Researcher: Which surface of the target does this 93-residue minibinder cover? The target is a polymerase nucleotidyl transferase domain-containing protein from Synechococcales.

Target sequence: MVSLLPGEPSGHQNGSMTSTTASKPIEPRLAGMVAGIRQLIPAADVRLFGSRARGDGRADSDVDLLITVPDAWLAQRDRFGLLADLWGAVAQPDLSVDLVLHSSSEVARRAKEPGSLVYEAMREGVLLDGQA

Starting binder: MSERKRKAKELLEIIEEVLKDPEIMKQLSPKMRRYLELMYKALKEHGFLPKEIREVLDEFKRMPKSLVSKIIFAQEVVKAFEDDKSFKDEDFQ

Modelled complex:
């Protein structure tokens, strides 16, 4: 019952920094990726899918993103060139990012194909930044 | 028939070029590298070329060849391979 000198000890028990929120927050790195994508494609919908969206991802898990772009916007551009620019905007040396880029019509079509990446993304994915 | 074999051979040659280039390979995620190697093995042994992979090859052929375009090609062909239901999931887990 005799206490030591409690005045200066790290009484704040550093572990208090562990998030107490049960929601699925965007990691700061995810927020940066979305910002980069939106700089290139302001109208893009960005949806996180895969293990991280399911909540069973690990620190070294890939970041899987579905980027949906309006048909008319994408039709005026070279899809592979756009993918190259997007990859440059999100690439990080210690984190693998997989991008899936499709027009809205293509997403609608592929979402009906069980087993496709888009089907998986629409079933389990989380829309980032609240943009629809 | 010979056209499908010619495109499959062309795809294998491009994938070999990708697999041999450390600058390209280091830019691929570990998952992508594994899938690319599995796809190469499957194509070499079975010689078929799924429809969606042919489409990706056609897109790539319209681009100037650069380090970046080859990286994008490798990523896109793996995704098309992953989407092709004619390939068994056992090769991807």

Modeller: It covers a helix bearing exposed aromatic side chains, a strand, and nearby charged patches. Every structure and binding outcome here is a computational prediction, not a measurement. Each round is compared with the template, the best design so far.

Researcher: Binder Met63, in a loop, rests on target Phe80, and Glu82, in binder helix 5, grazes target Leu117. Which way does binding move with M63Y and E82H?

Modeller: Sharply upward, by prediction, so this becomes the template. Tyr63 covers target Phe80 and Gly81, and His82 settles against target Leu117, though binder Glu76 leaves Phe80. The rings probably bury more surface, but either replacement could be responsible.

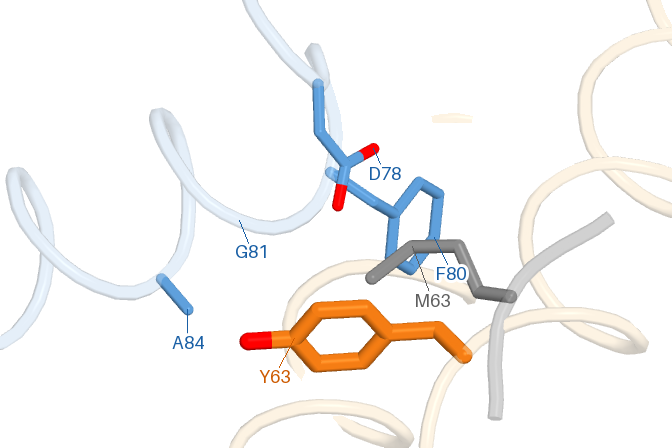
M63Y beside target Asp78, Phe80 and Gly81, with the old side chain gray, the new one orange and target residues blue. Only one of the repeated predictions is pictured each time, with dashes for its possible hydrogen bonds; only those that persist from model to model count as bonds in the text.

Researcher: In binder helix 5, Phe73 touches target Phe80, while Lys79 meets target Val100 and Leu117 and hydrogen-bonds to the target's Leu99 backbone. Is F73N with K79L worth synthesizing for tighter binding?

Modeller: No, it is predicted to bind far worse, with no reliable placement on the target. Losing aromatic packing or the polar group at binder position 79 may contribute.

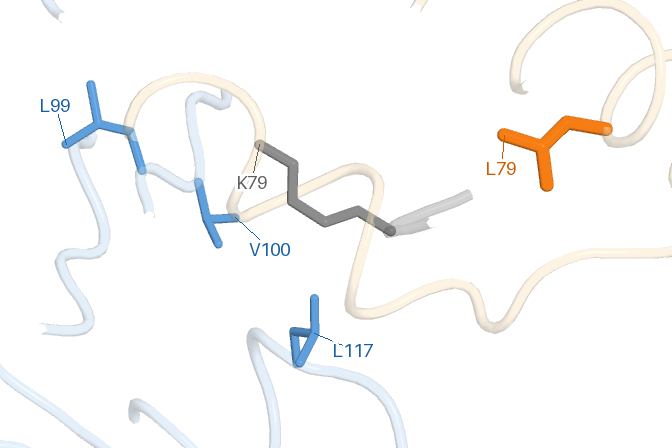
K79L laid onto the template's pose, near target Leu99, Val100 and Leu117.

Researcher: Binder Pro30, in helix 3, has no lasting target contact, and binder Ile71, in helix 5, leans on target Trp87. Do P30K and I71V improve the binder?

Modeller: It appears so: predicted binding improves, and both are kept. Lys30 brushes target Asp62, and Val71 still meets Trp87. A positive charge near that acidic loop may help, but the contacts explain little.

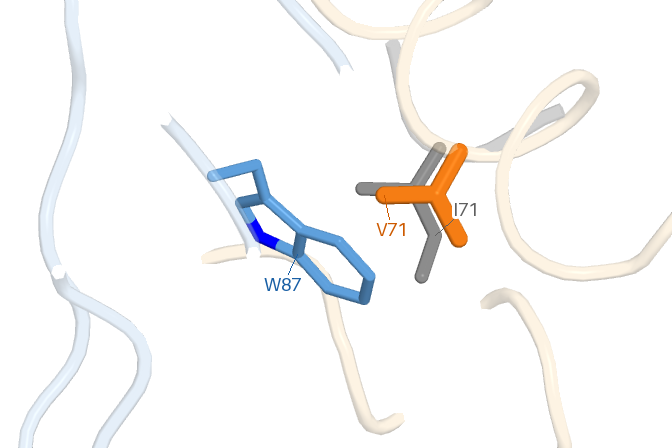
I71V beside target Trp87.

Researcher: Binder Tyr63 now lies against target Asp78, Phe80 and Gly81, and Gln75, in binder helix 5, skims target Trp87. Up, down or flat after Y63M and Q75I?

Modeller: Far down in the prediction, which yields no trustworthy complex. That fits a useful role for the tyrosine, although Q75I could also be at fault.

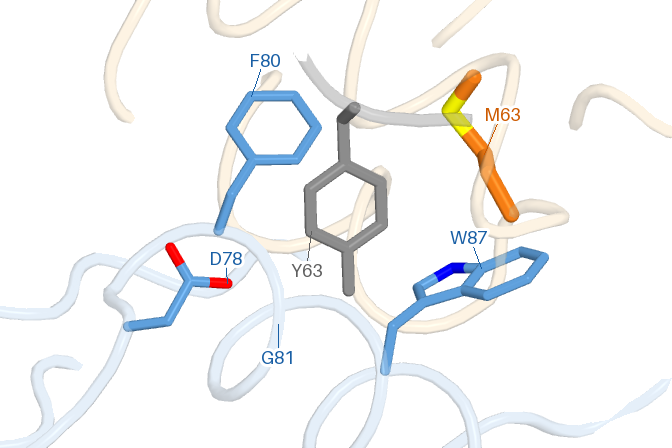
Y63M laid onto the template's pose, near target Asp78, Phe80 and Gly81.

Researcher: In binder helix 4, Glu52 forms a salt bridge with target Arg110, and Glu59 touches target Phe80 near the similarly charged target Asp78. Quick question: do E52D and E59Q help?

Modeller: No, modelled binding stays about the same, and the template stands. Asp52 keeps the bridge, and Gln59 contacts target Arg79 and Phe80. A shorter acid seems sufficient, and removing the repulsion brings no evident gain in this pairing.

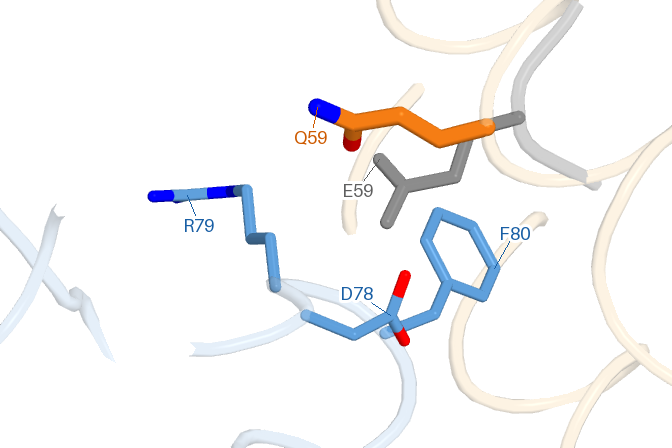
E59Q beside target Asp78, Arg79 and Phe80.

Researcher: In binder helix 5, Val71 touches target Trp87; Ile72 nestles among target Phe80, Leu83, Ala84 and Trp87; and Phe73 grazes Phe80. Binder Asp83 pairs with target Arg110, touches target Ser116 and hydrogen-bonds to the target's Leu117 backbone. Evaluate V71L, I72L, F73A and D83Q together.

Modeller: Predicted affinity falls steeply, and no dependable pose emerges. Reshaping the hydrophobic face while removing a salt bridge is a plausible cause, with no single replacement isolated.

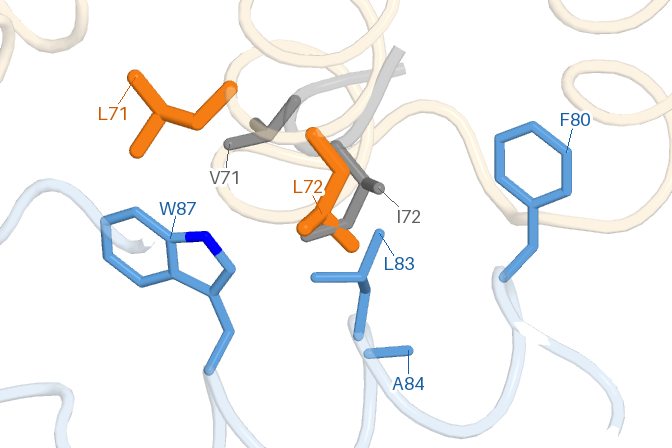
I72L and V71L with target Phe80, Leu83, Ala84 and Trp87.

Researcher: Binder Glu52 pairs with target Arg110, while binder Glu59 and Tyr63 sit by target Asp78 and Phe80. Glu76, in binder helix 5, bridges to target Arg79 and touches target Leu83. Which direction does binding take with E52M, E59Q, Y63F and E76I?

Modeller: Steeply downward, as computed, leaving the binder's position uncertain. The acids of both salt bridges disappear along with the tyrosine hydroxyl, probably weakening the interface's polar rim.

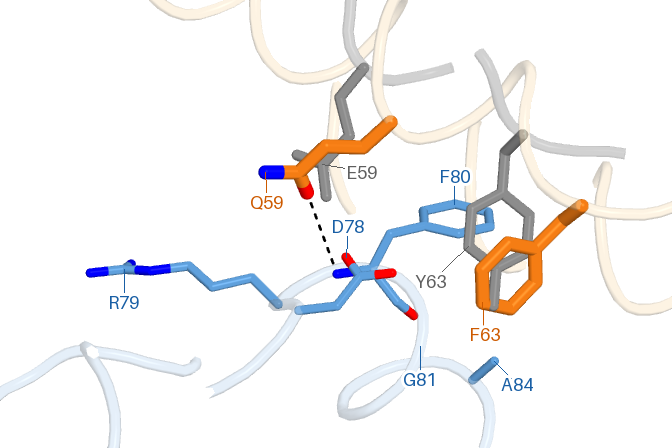
Y63F and E59Q with target Asp78, Arg79, Phe80 and Gly81.

Researcher: Binder Phe60, in helix 4, contacts target Phe80, and binder Lys79 reaches the target's Leu99 backbone and Leu117. Is F60L with K79L worth making?

Modeller: No, expected binding is much weaker. Leu60 still meets Phe80, and Leu79 touches target Val100 and Leu117 without the hydrogen bond. New links from binder Ser29 to target Asp62 and binder Lys30 to target Asp60 do not compensate. K79L has now appeared in two poor variants, which makes it suspect, but it is never tested alone.

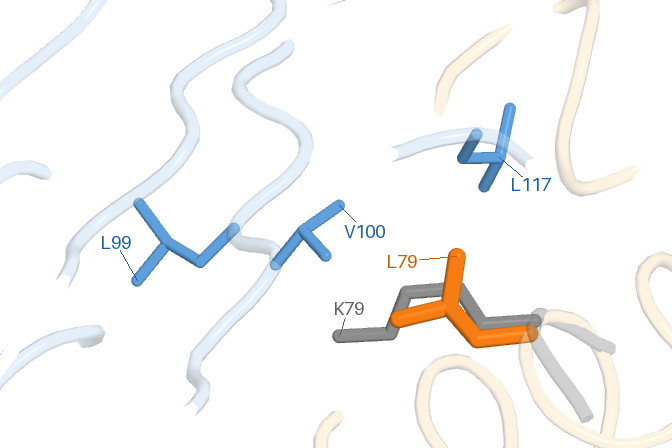
K79L beside target Leu99, Val100 and Leu117.

Researcher: Binder Glu59 touches target Phe80 near target Asp78. In binder helix 5, Val68 contacts target Ala84 and Trp87, Ser69 grazes Phe80, and Lys79 holds the target's Leu99 backbone and Leu117. Is the binder improved by E59G, V68P, S69H and K79N?

Modeller: It appears so; predicted binding rises, giving a new template. Gly59 only skims Phe80, Pro68 keeps valine's contacts, His69 lies against Phe80 and Ala84, and Asn79 retains Leu117. Binder Ser29 gains a hydrogen bond to target Asp62, and binder Lys31 a salt bridge to target Asp98. Added packing and less repulsion may both help, and Lys79's backbone bond looks dispensable here.

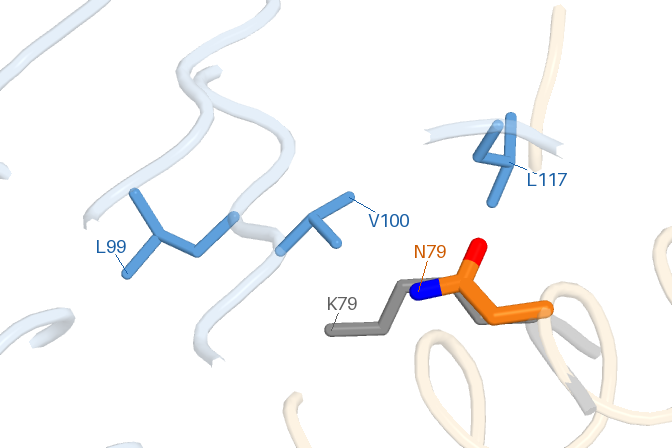
K79N beside target Leu99, Val100 and Leu117.

Researcher: Binder Met32, in helix 3, rests on target Asp98. Binder Pro68 meets target Ala84 and Trp87, binder Gln75 now hydrogen-bonds to the target backbone at Val97 and Leu99, and binder Asn79 touches target Leu117. Up, down or flat after M32K, P68Y, Q75H and N79V?

Modeller: Far down, by prediction, with no convincing arrangement of the chains. Losing glutamine's bonds to the strand is one possible cause among these replacements.

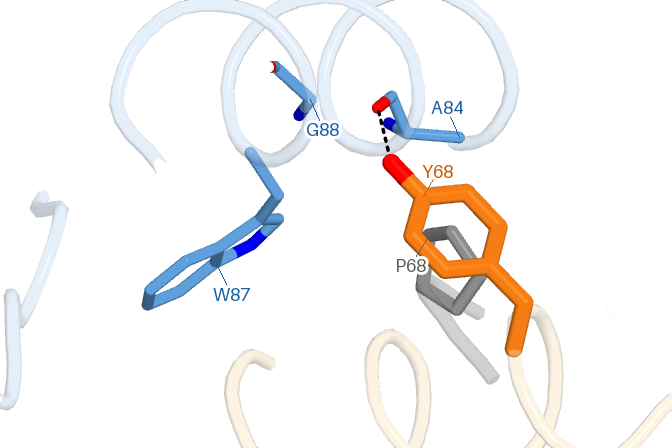
P68Y beside target Ala84, Trp87 and Gly88.

Researcher: Binder Ile24, in helix 2, makes no consistent target contact, and binder Pro68 sits on target Ala84 and Trp87. Do I24V and P68K make it bind better?

Modeller: No, computed binding hardly changes, so neither is kept. Val24 stays out of the interface, while Lys68 preserves the packing and adds a salt bridge to target Asp85. That bridge may be too exposed to water to add much.

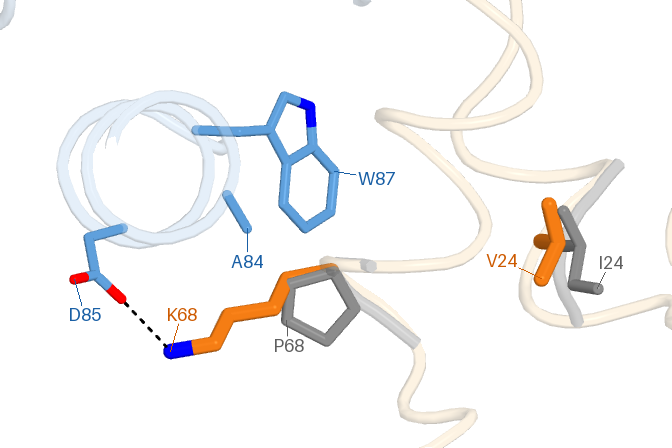
P68K and I24V, with target Ala84, Asp85 and Trp87.

Researcher: Binder Lys31, in helix 3, bridges target Asp64 and Asp98. Binder Tyr63 hydrogen-bonds to target Asp78 and covers target Phe80 and Gly81. Evaluate K31M with Y63E.

Modeller: Modelled affinity decreases greatly. Met31 has no stable contact, and Glu63, though still against Phe80 and Gly81, puts negative charge beside Asp78. Both replacements probably spoil the match to acidic target patches.

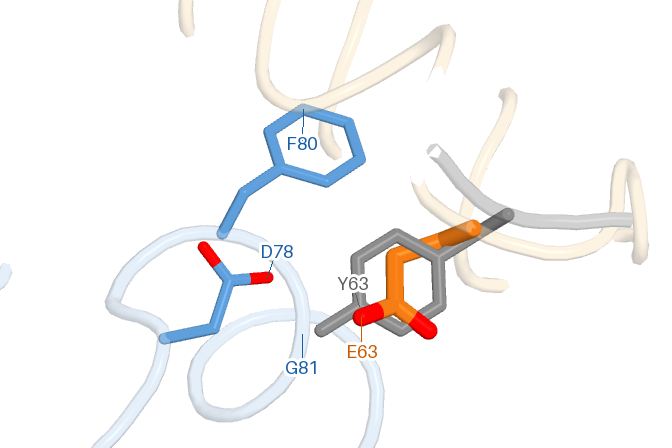
Y63E beside target Asp78, Phe80 and Gly81.

Researcher: Binder Leu28, in a loop, brushes target Ser96, and binder Glu52 pairs with target Arg110. Which way does binding go with L28N and E52Q?

Modeller: Strongly downward in the prediction, without a credible pose. Glutamine cannot supply the bridge's charge, and the leucine may support the binder's own fold.

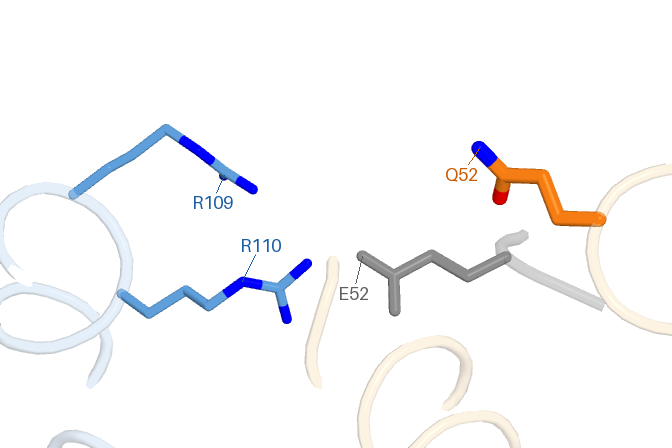
E52Q laid onto the template's pose, near target Arg109 and Arg110.

Researcher: Binder Gly59 scarcely reaches target Phe80, while binder His69 contacts target Phe80 and Ala84. Is G59I with H69L worth synthesizing?

Modeller: No, it is expected to bind far worse, and its placement is unresolved. Leucine may not substitute for the flat histidine ring, or branched isoleucine may crowd Phe80.

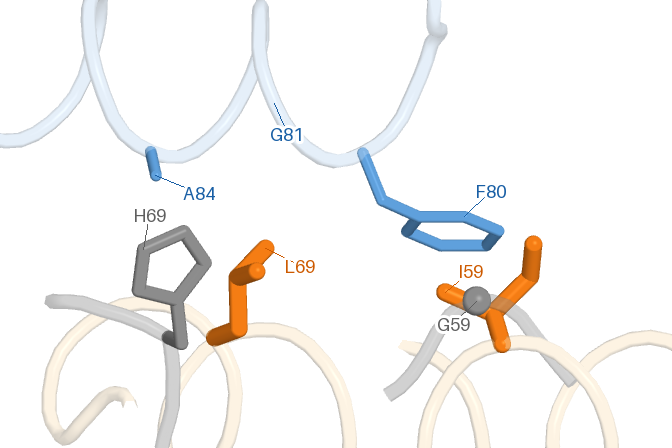
H69L and G59I with target Phe80, Gly81 and Ala84.

Researcher: Binder Leu28 grazes target Ser96, and binder Met32 touches target Asp98. Binder Ile72 sits between target Phe80 and Trp87, and binder Asp83 holds target Arg110, Ser116 and Leu117. Do L28Y, M32N, I72Y and D83F improve things?

Modeller: It appears not; predicted binding worsens greatly, with no reliable complex to inspect. Tyrosine may overfill Ile72's site, and phenylalanine cannot make Asp83's polar bonds.

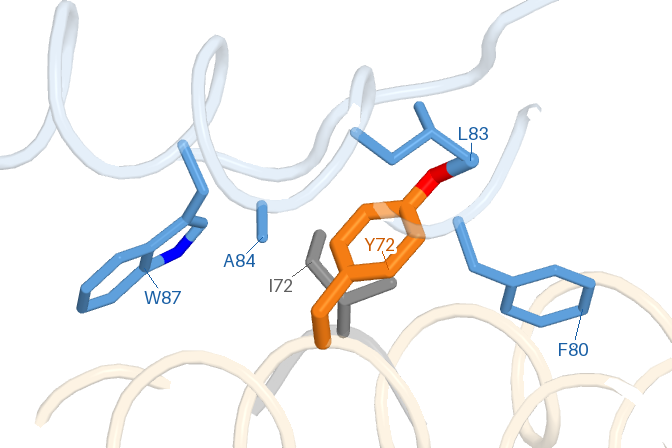
I72Y among target Phe80, Leu83, Ala84 and Trp87.

Researcher: In binder helix 4, Glu52 bridges to target Arg110, and Arg62 to target Asp78. Up, down or flat after E52R and R62M?

Modeller: Far down, as modelled. Arg52 pairs with target Glu113 but faces the positive charges of target Arg109 and Arg110. Met62 has no lasting contact, and binder Tyr63 comes off target Phe80. Repulsion and lost contacts probably outweigh the new bridge.

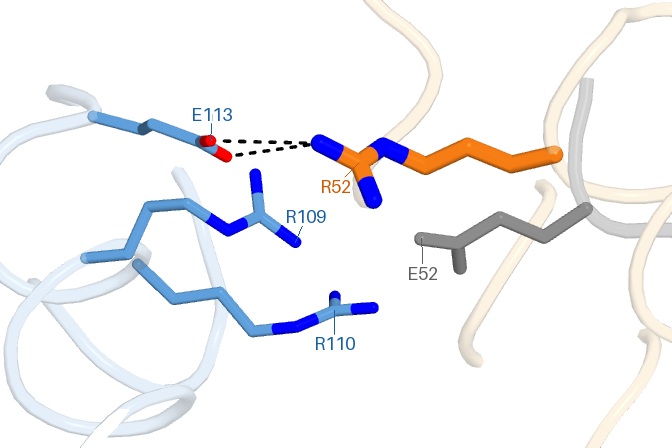
E52R beside target Arg109, Arg110 and Glu113.

Researcher: Which design is best overall?

Modeller: The template carrying P30K, E59G, M63Y, V68P, S69H, I71V, K79N and E82H. It is predicted to bind far better than the start, with a confidently modelled interface.

Final binder: MSERKRKAKELLEIIEEVLKDPEIMKQLSKKMRRYLELMYKALKEHGFLPKEIREVLDGFKRYPKSLPHKVIFAQEVVNAFHDDKSFKDEDFQ

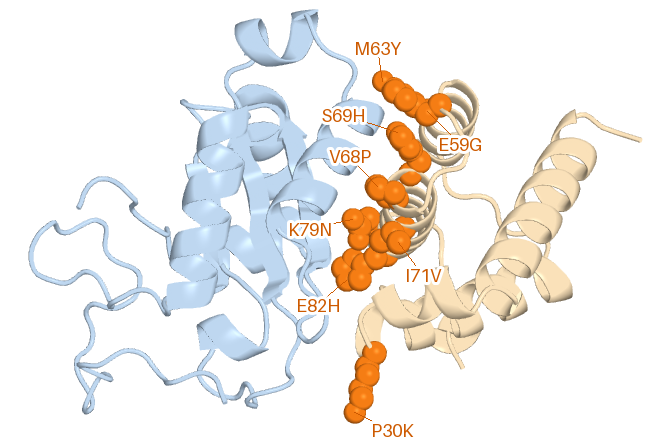
The final complex, with the target pale blue, the binder pale orange and side chains that differ from the start as orange spheres.

Researcher: What does this target want from a binder?

Modeller: Replacements come in groups here, so individual roles are inferred. The predictions favor close packing around target Phe80 and Trp87: rings at binder positions 60, 63, 69 and 73, with compact hydrophobic side chains at 71 and 72. Binder position 68 accepts proline or lysine. Binder Gln75 offers an amide to the target strand, while binder Asn79 and His82 cover target Leu117.

They also favor matched charges around that core: acids at binder positions 52 and 83 for target Arg110, binder Glu76 for target Arg79, binder Lys31 for target Asp64 and Asp98, and binder Arg62 for target Asp78. They disfavor combinations that remove or reverse those charges, replace binder Tyr63 or Ile72, or put leucine or valine at binder position 79.